The target is a bacterial cytochrome c domain-containing protein: MSAGPRKGRYVLPLLIWSLAGCWTPSPNLTRGEVLFDTCRLCHGSDGLGNPGLQAPAIAGLPQWYIEGQLEKFRTGIRGVHPEDAPGMLMRPSAVALSEEEDIEAVAEHVASLSPDREVSVVLEGQAELGAATYSGVCSACHGPDATGNEVLGAPPLVLLDAWYMLTQLRNFKTGIRGSHPRDTWGMTMKINADALSEDDMKDVITYISTLR

The starting design is a minibinder of 66 residues: PPLTQELKELLEKMEALLKLFNAEYEGTKDQKVKAALDRFRQFKDDFKEMFKSGEVKDFDEFFKLQ

The predicted pose of the binder on its target:
């Protein structure tokens, strides 16, 4: 009777070299820089936006604000209204940031980008009238210099382009933005935007543009 | 050679993003959403054309012209 064959001899493991250079970011890239690679297709590598794609300048906006907006897009608090087509296009990219750490990393990267740029569009508003409107309606939350206030959920406005501010004020006034019950500070902005005429919006944005 | 591979990868990313947009909005009847998708598609096609013609050497140069 022959002895049964021995079992359990393993072949030597094949060491498979991972091609780190082909499948990983360069050693100088942060997680936020890697995640931003999709965002730059519309916002630019410098985060300065593209009006032709209706992608705003986002460079240098505070991390808390970018995180908050990405979460609102991801969860459908923002960007679900058909009249907000650019916001609807933001949602698939925001949903792709599936981990909270992804949102934090990309927001940190965006906040680190320089906001410096030439102003390409100027509204034809009356800055003196805009100063009065800003003082009466906006400054309590956004500050006298339009640099924002995190405690009040008020982002800096001096970093935003005039065309984008006008679009957002219109969206707030019409309820396209700021109507969701979980968007507490957005509902506050809607109330304030309701008080503004179209001319008031152009005047106040013209004034904010002078504060850059 | 490295620029050619970078172009191919970038165009693939633009197509992947268009796929995400289409997966979410393919059935939309909203003309503003359709127009936004068409603008991004045209933007991608313009980049491809300007790169092929030599007007731009990479995406960042193309983007700054927008």

The site spans two stretches of the target. One runs from Asp37 to Gln54 and offers the hydrophobic Leu41 and Leu53 among polar and charged neighbours. The other runs from Pro82 to Ser93 and includes the acidic Glu83 and a nonpolar patch of Ala85, Met88, Leu89 and Pro92. The binder meets this surface with three helices. All structures and outcomes here are computed predictions, untested by experiment.

Q: How does Y25L rate as a change to binding?

A: Harmful, most likely. Tyr25, on the binder's first helix, hydrogen-bonds to the backbone of target Met88 and rests against Met88, Leu89 and Pro92. Leucine has neither the hydroxyl nor the reach, which may be why the variant has no reliable predicted placement.

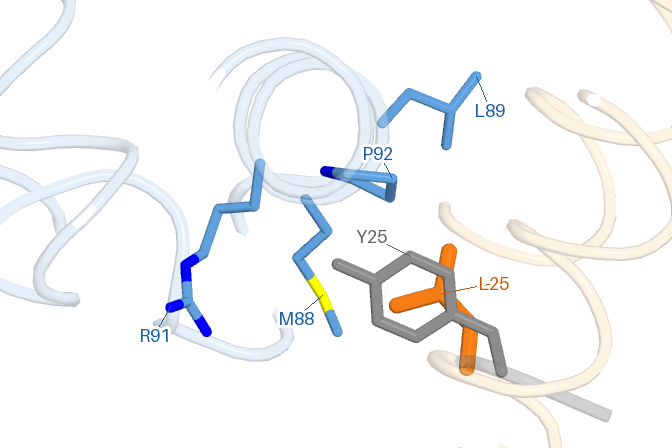
Y25L beside target Met88, Leu89 and Pro92, with the old side chain gray, the new one orange and target residues blue. Each close-up shows one of several predicted models, with close polar atoms joined by dashes; the text counts only contacts that most of the models share.

Q: Would the binder bind better or worse after V33L?

A: Far worse, by prediction. Val33, on the binder's second helix, nestles against target Ala85 and Met88, and with leucine the bound arrangement becomes uncertain. Both side chains are hydrophobic, so the trouble probably lies in leucine's shape.

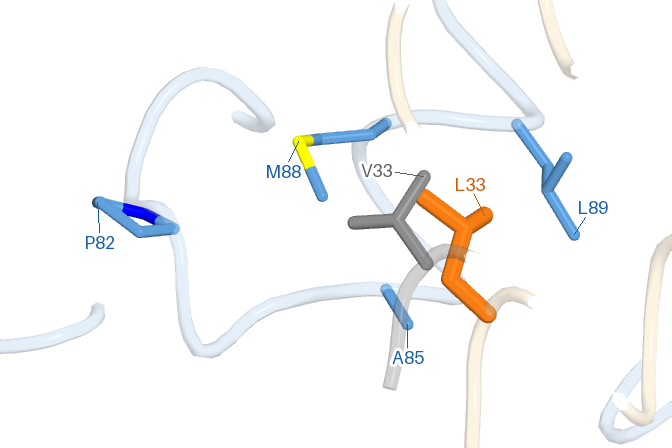
V33L with target Ala85, Met88 and Leu89.

Q: For binding to the target, is K32D an upgrade or a downgrade?

A: A large predicted downgrade. Lys32, on the binder's second helix, forms a salt bridge with target Glu83. Aspartate would turn that attraction into repulsion, a plausible reason why no convincing complex emerges.

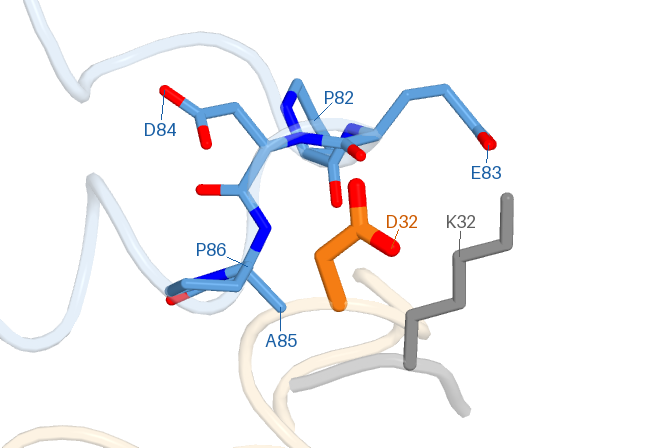
K32D laid onto the earlier design's pose, near target Glu83 and Asp84.

Q: Gain, loss or no change from F21R?

A: A large loss is expected. Phe21, on the binder's first helix, covers target Leu89 and Pro92. Arginine would bring a charge onto this nonpolar patch, and the variant cannot be placed with confidence.

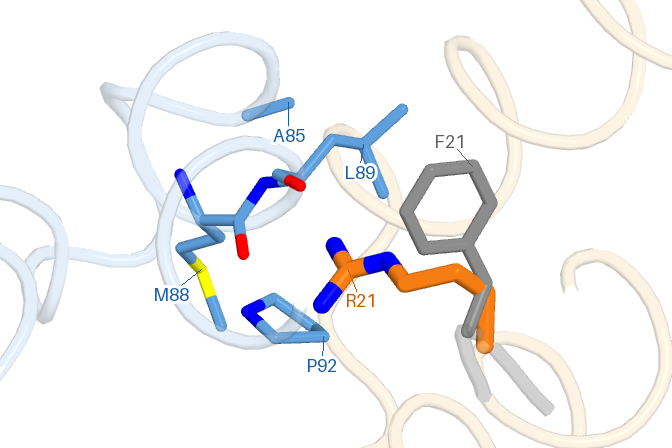
F21R overlaid on the earlier design's pose, with target Met88, Leu89 and Pro92.

Q: Would F63L compromise the binder's hold on the target?

A: Unlikely; the modelled hold stays about the same. Phe63, on the binder's third helix, lies across target Cys42, His43, Gly44, Gly49 and Asn50. Leucine only grazes Gly44 and Asn50, and binder Asp60 loses its salt bridge to target Arg40. These contacts seem to matter less than their extent suggests.

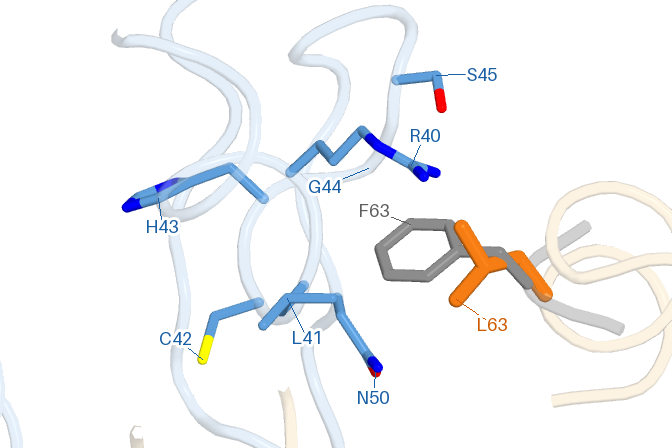
F63L among target Cys42, His43, Gly44 and Asn50.

Q: Would F21Q be a step backward for this binder?

A: Yes, predicted binding worsens sharply. With glutamine in place of the ring against target Leu89 and Pro92, the docking is again unreliable. Glutamine is uncharged, so the problem it shares with arginine is probably the loss of a broad hydrophobic face.

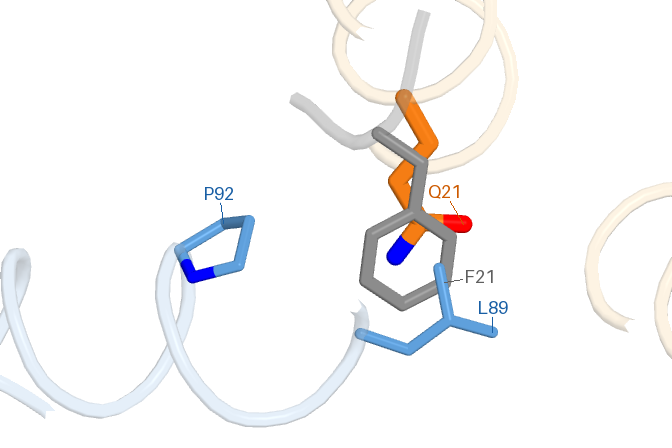
F21Q laid onto the earlier design's pose, beside target Leu89 and Pro92.

Q: How does L20F rate as a change to binding?

A: Neutral, by prediction. Either side chain reaches target Pro92 from the binder's first helix. The larger ring finds no new partner, while binder Glu24 and Tyr25 slip off Pro92 and binder Lys13 stops packing against target Asp37. The starting design remains the best design so far.

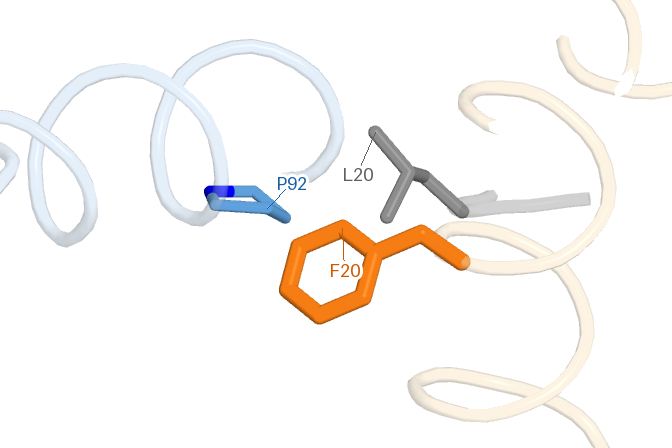
L20F next to target Pro92.

Q: Would the binder bind better or worse after L37I?

A: Far better, as computed. Binder position 37, on the second helix, touches target Leu89 both before and after, so the contacts do not explain the gain. Isoleucine branches closer to the backbone and may fit the space more snugly. L37I is carried forward.

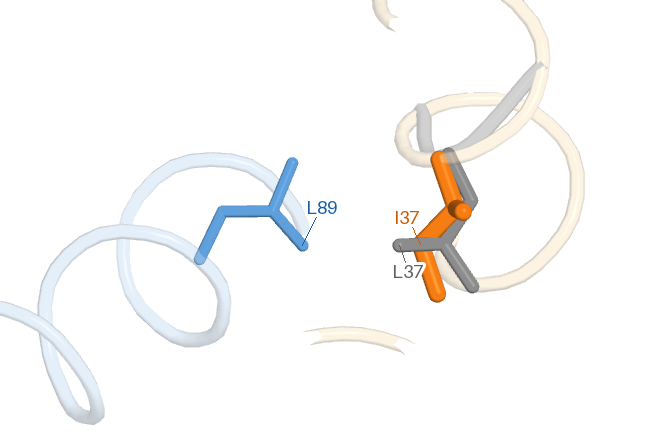
L37I next to target Leu89.

Q: Is K13M an upgrade or a downgrade on the best design so far?

A: A steep downgrade is predicted. Lys13, on the binder's first helix, lies along target Asp37 and forms a salt bridge with it, though the positive target Arg40 is also close. Methionine keeps a long chain but no charge, and the complex becomes doubtful. The attraction apparently outweighs any repulsion.

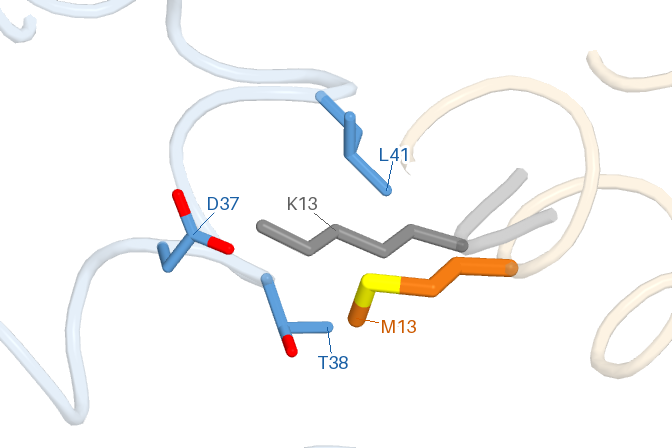
K13M overlaid on the earlier design's pose, with target Asp37, Thr38 and Leu41.

Q: Gain, loss or no change from L20Y?

A: No real change is expected. Tyrosine meets target Pro92, as leucine does. Binder Leu17 loses touch with target Thr38 and Leu41, and binder Lys13 loses its packing against target Asp37. Once more, an aromatic ring here is tolerated but not kept.

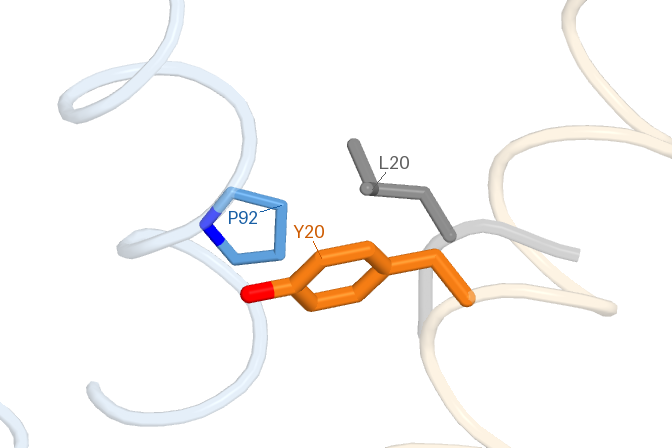
L20Y beside target Pro92.

Q: Would D30N compromise the binder's hold on the target?

A: Unlikely; the hold is predicted to tighten. Asp30, in the loop between the binder's first two helices, touches target Pro82 and sits near the like charge of Glu83. Asparagine removes that repulsion and hydrogen-bonds to the Pro82 backbone. Either effect could account for the gain, which comes even though binder Tyr25 leaves target Pro92. The best design so far is now D30N+L37I.

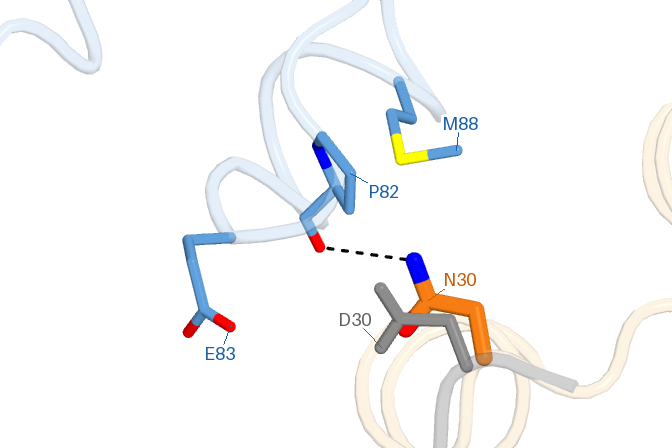
D30N with target Pro82, Glu83 and Met88.

Q: Would L7Q be a step backward for this binder?

A: No, a predicted step forward. Neither leucine nor glutamine makes lasting contact with the target from this spot early in the binder's first helix, so the interface offers no explanation. An effect on the binder's own fold is possible. L7Q joins the mutations carried forward.

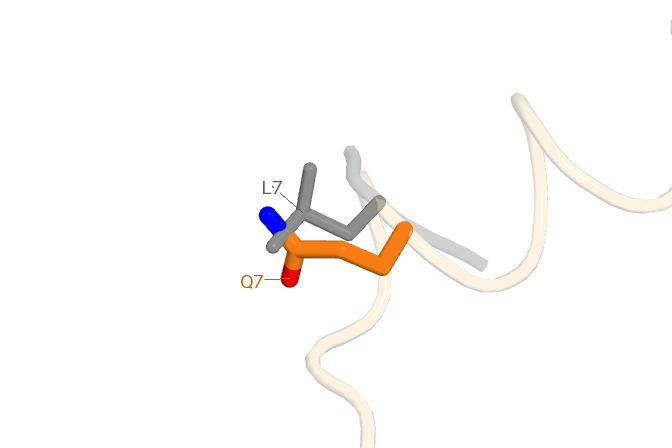
L7Q, with no target residue near enough to be drawn.

Q: How does F59L rate as a change to binding?

A: Most likely neutral, as modelled. Phe59, on the binder's third helix, leans on target Leu41. Leucine keeps that contact and adds target Arg40, while binder Phe63 loses target Gly49. A smaller hydrophobic side chain seems to suffice, but the mutation is not retained.

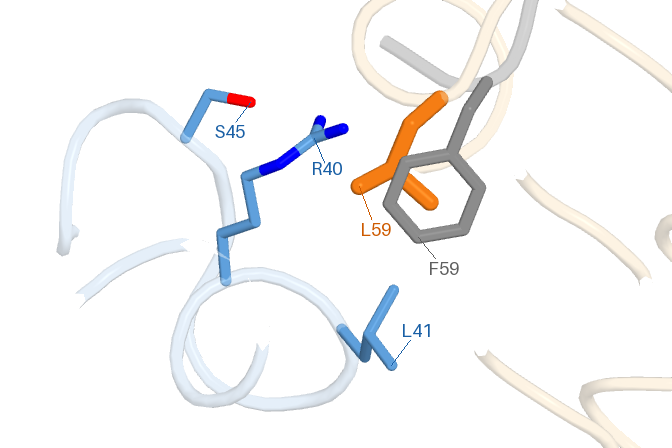
F59L near target Arg40, Leu41 and Ser45.

Q: Would the binder bind better or worse after I37E?

A: Far worse, the prediction says. Binder Ile37 presses against target Leu89, whereas the glutamate variant has no trustworthy placement. Burying a carboxylate against a leucine probably strips away its water with nothing offered in return.

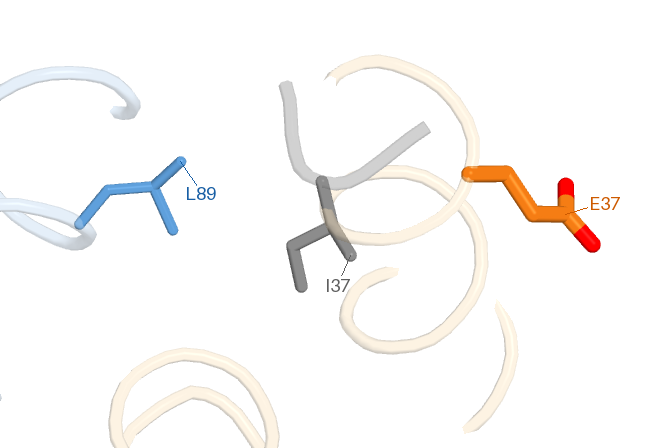
I37E laid onto the earlier design's pose, beside target Leu89.

Q: For binding to the target, is V33Y an upgrade or a downgrade?

A: Neither; a sideways move is predicted. Binder Val33 touches target Ala85 and Met88, while tyrosine shifts to Met88 and Leu89. Binder Tyr25 gives up its hydrogen bond and packing with Met88. Farther off, binder Lys13 loses packing with target Asp37, and binder Phe59 gains target Arg40. Bulk alone seems not to explain the V33L result, although that trial uses a different background. Valine stays.

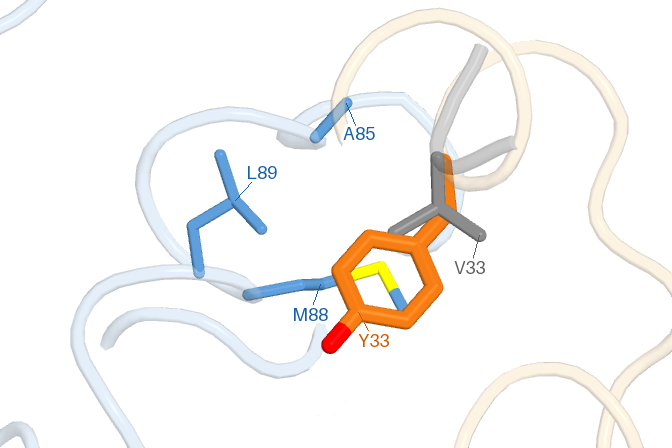
V33Y among target Ala85, Met88 and Leu89.

Q: Gain, loss or no change from K13L?

A: A large computed loss. Leucine cannot replace the salt bridge from binder Lys13 to target Asp37, and the binding mode is left unresolved. Together with K13M, this points to the positive charge as the feature that matters.

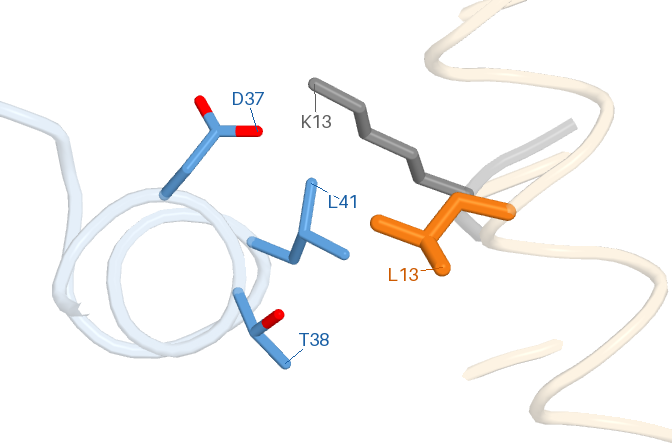
K13L overlaid on the earlier design's pose, near target Asp37, Thr38 and Leu41.

Q: Would F43Q compromise the binder's hold on the target?

A: Unlikely; the hold is expected to stay about the same. Phe43, on the binder's second helix, contacts target Leu53. Glutamine preserves that contact and hydrogen-bonds to target Asn50, perhaps making up for the missing ring, while binder Phe63 trades target Gly49 for Leu41. The mutation is not kept.

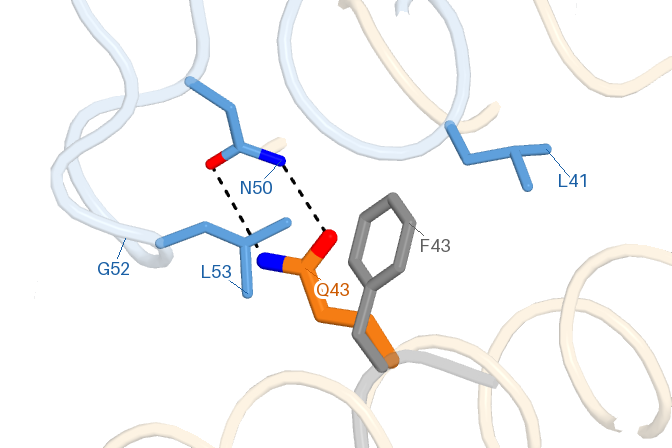
F43Q with target Leu41, Asn50 and Leu53.

The best design overall is L7Q+D30N+L37I, with a confidently modelled interface and far better predicted binding than the start: PPLTQEQKELLEKMEALLKLFNAEYEGTKNQKVKAAIDRFRQFKDDFKEMFKSGEVKDFDEFFKLQ

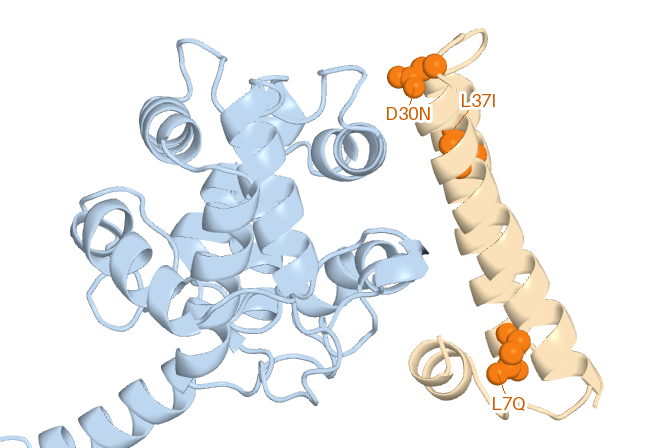
The final complex, with the target pale blue, the binder pale orange and the side chains of L7Q+D30N+L37I as orange spheres.

What, then, does this target want from a binder? The predictions favor well-fitted hydrophobic side chains over its patch from Ala85 to Pro92: binder Phe21, isoleucine rather than leucine at 37, and Val33, with Tyr25 adding a hydrogen bond to the target backbone. They also favor positive charges at binder 13 and 32, facing target Asp37 and Glu83, and a neutral amide at binder 30, by target Pro82. Glutamine is preferred at binder 7, for reasons the contacts leave open.

Binder positions 20, 43, 59 and 63 are more forgiving of the substitutions tried. What the predictions advise against in the binder is a polar or charged residue at 21, an acid at 30, 32 or 37, an uncharged hydrophobic residue at 13, and leucine at 25 or 33.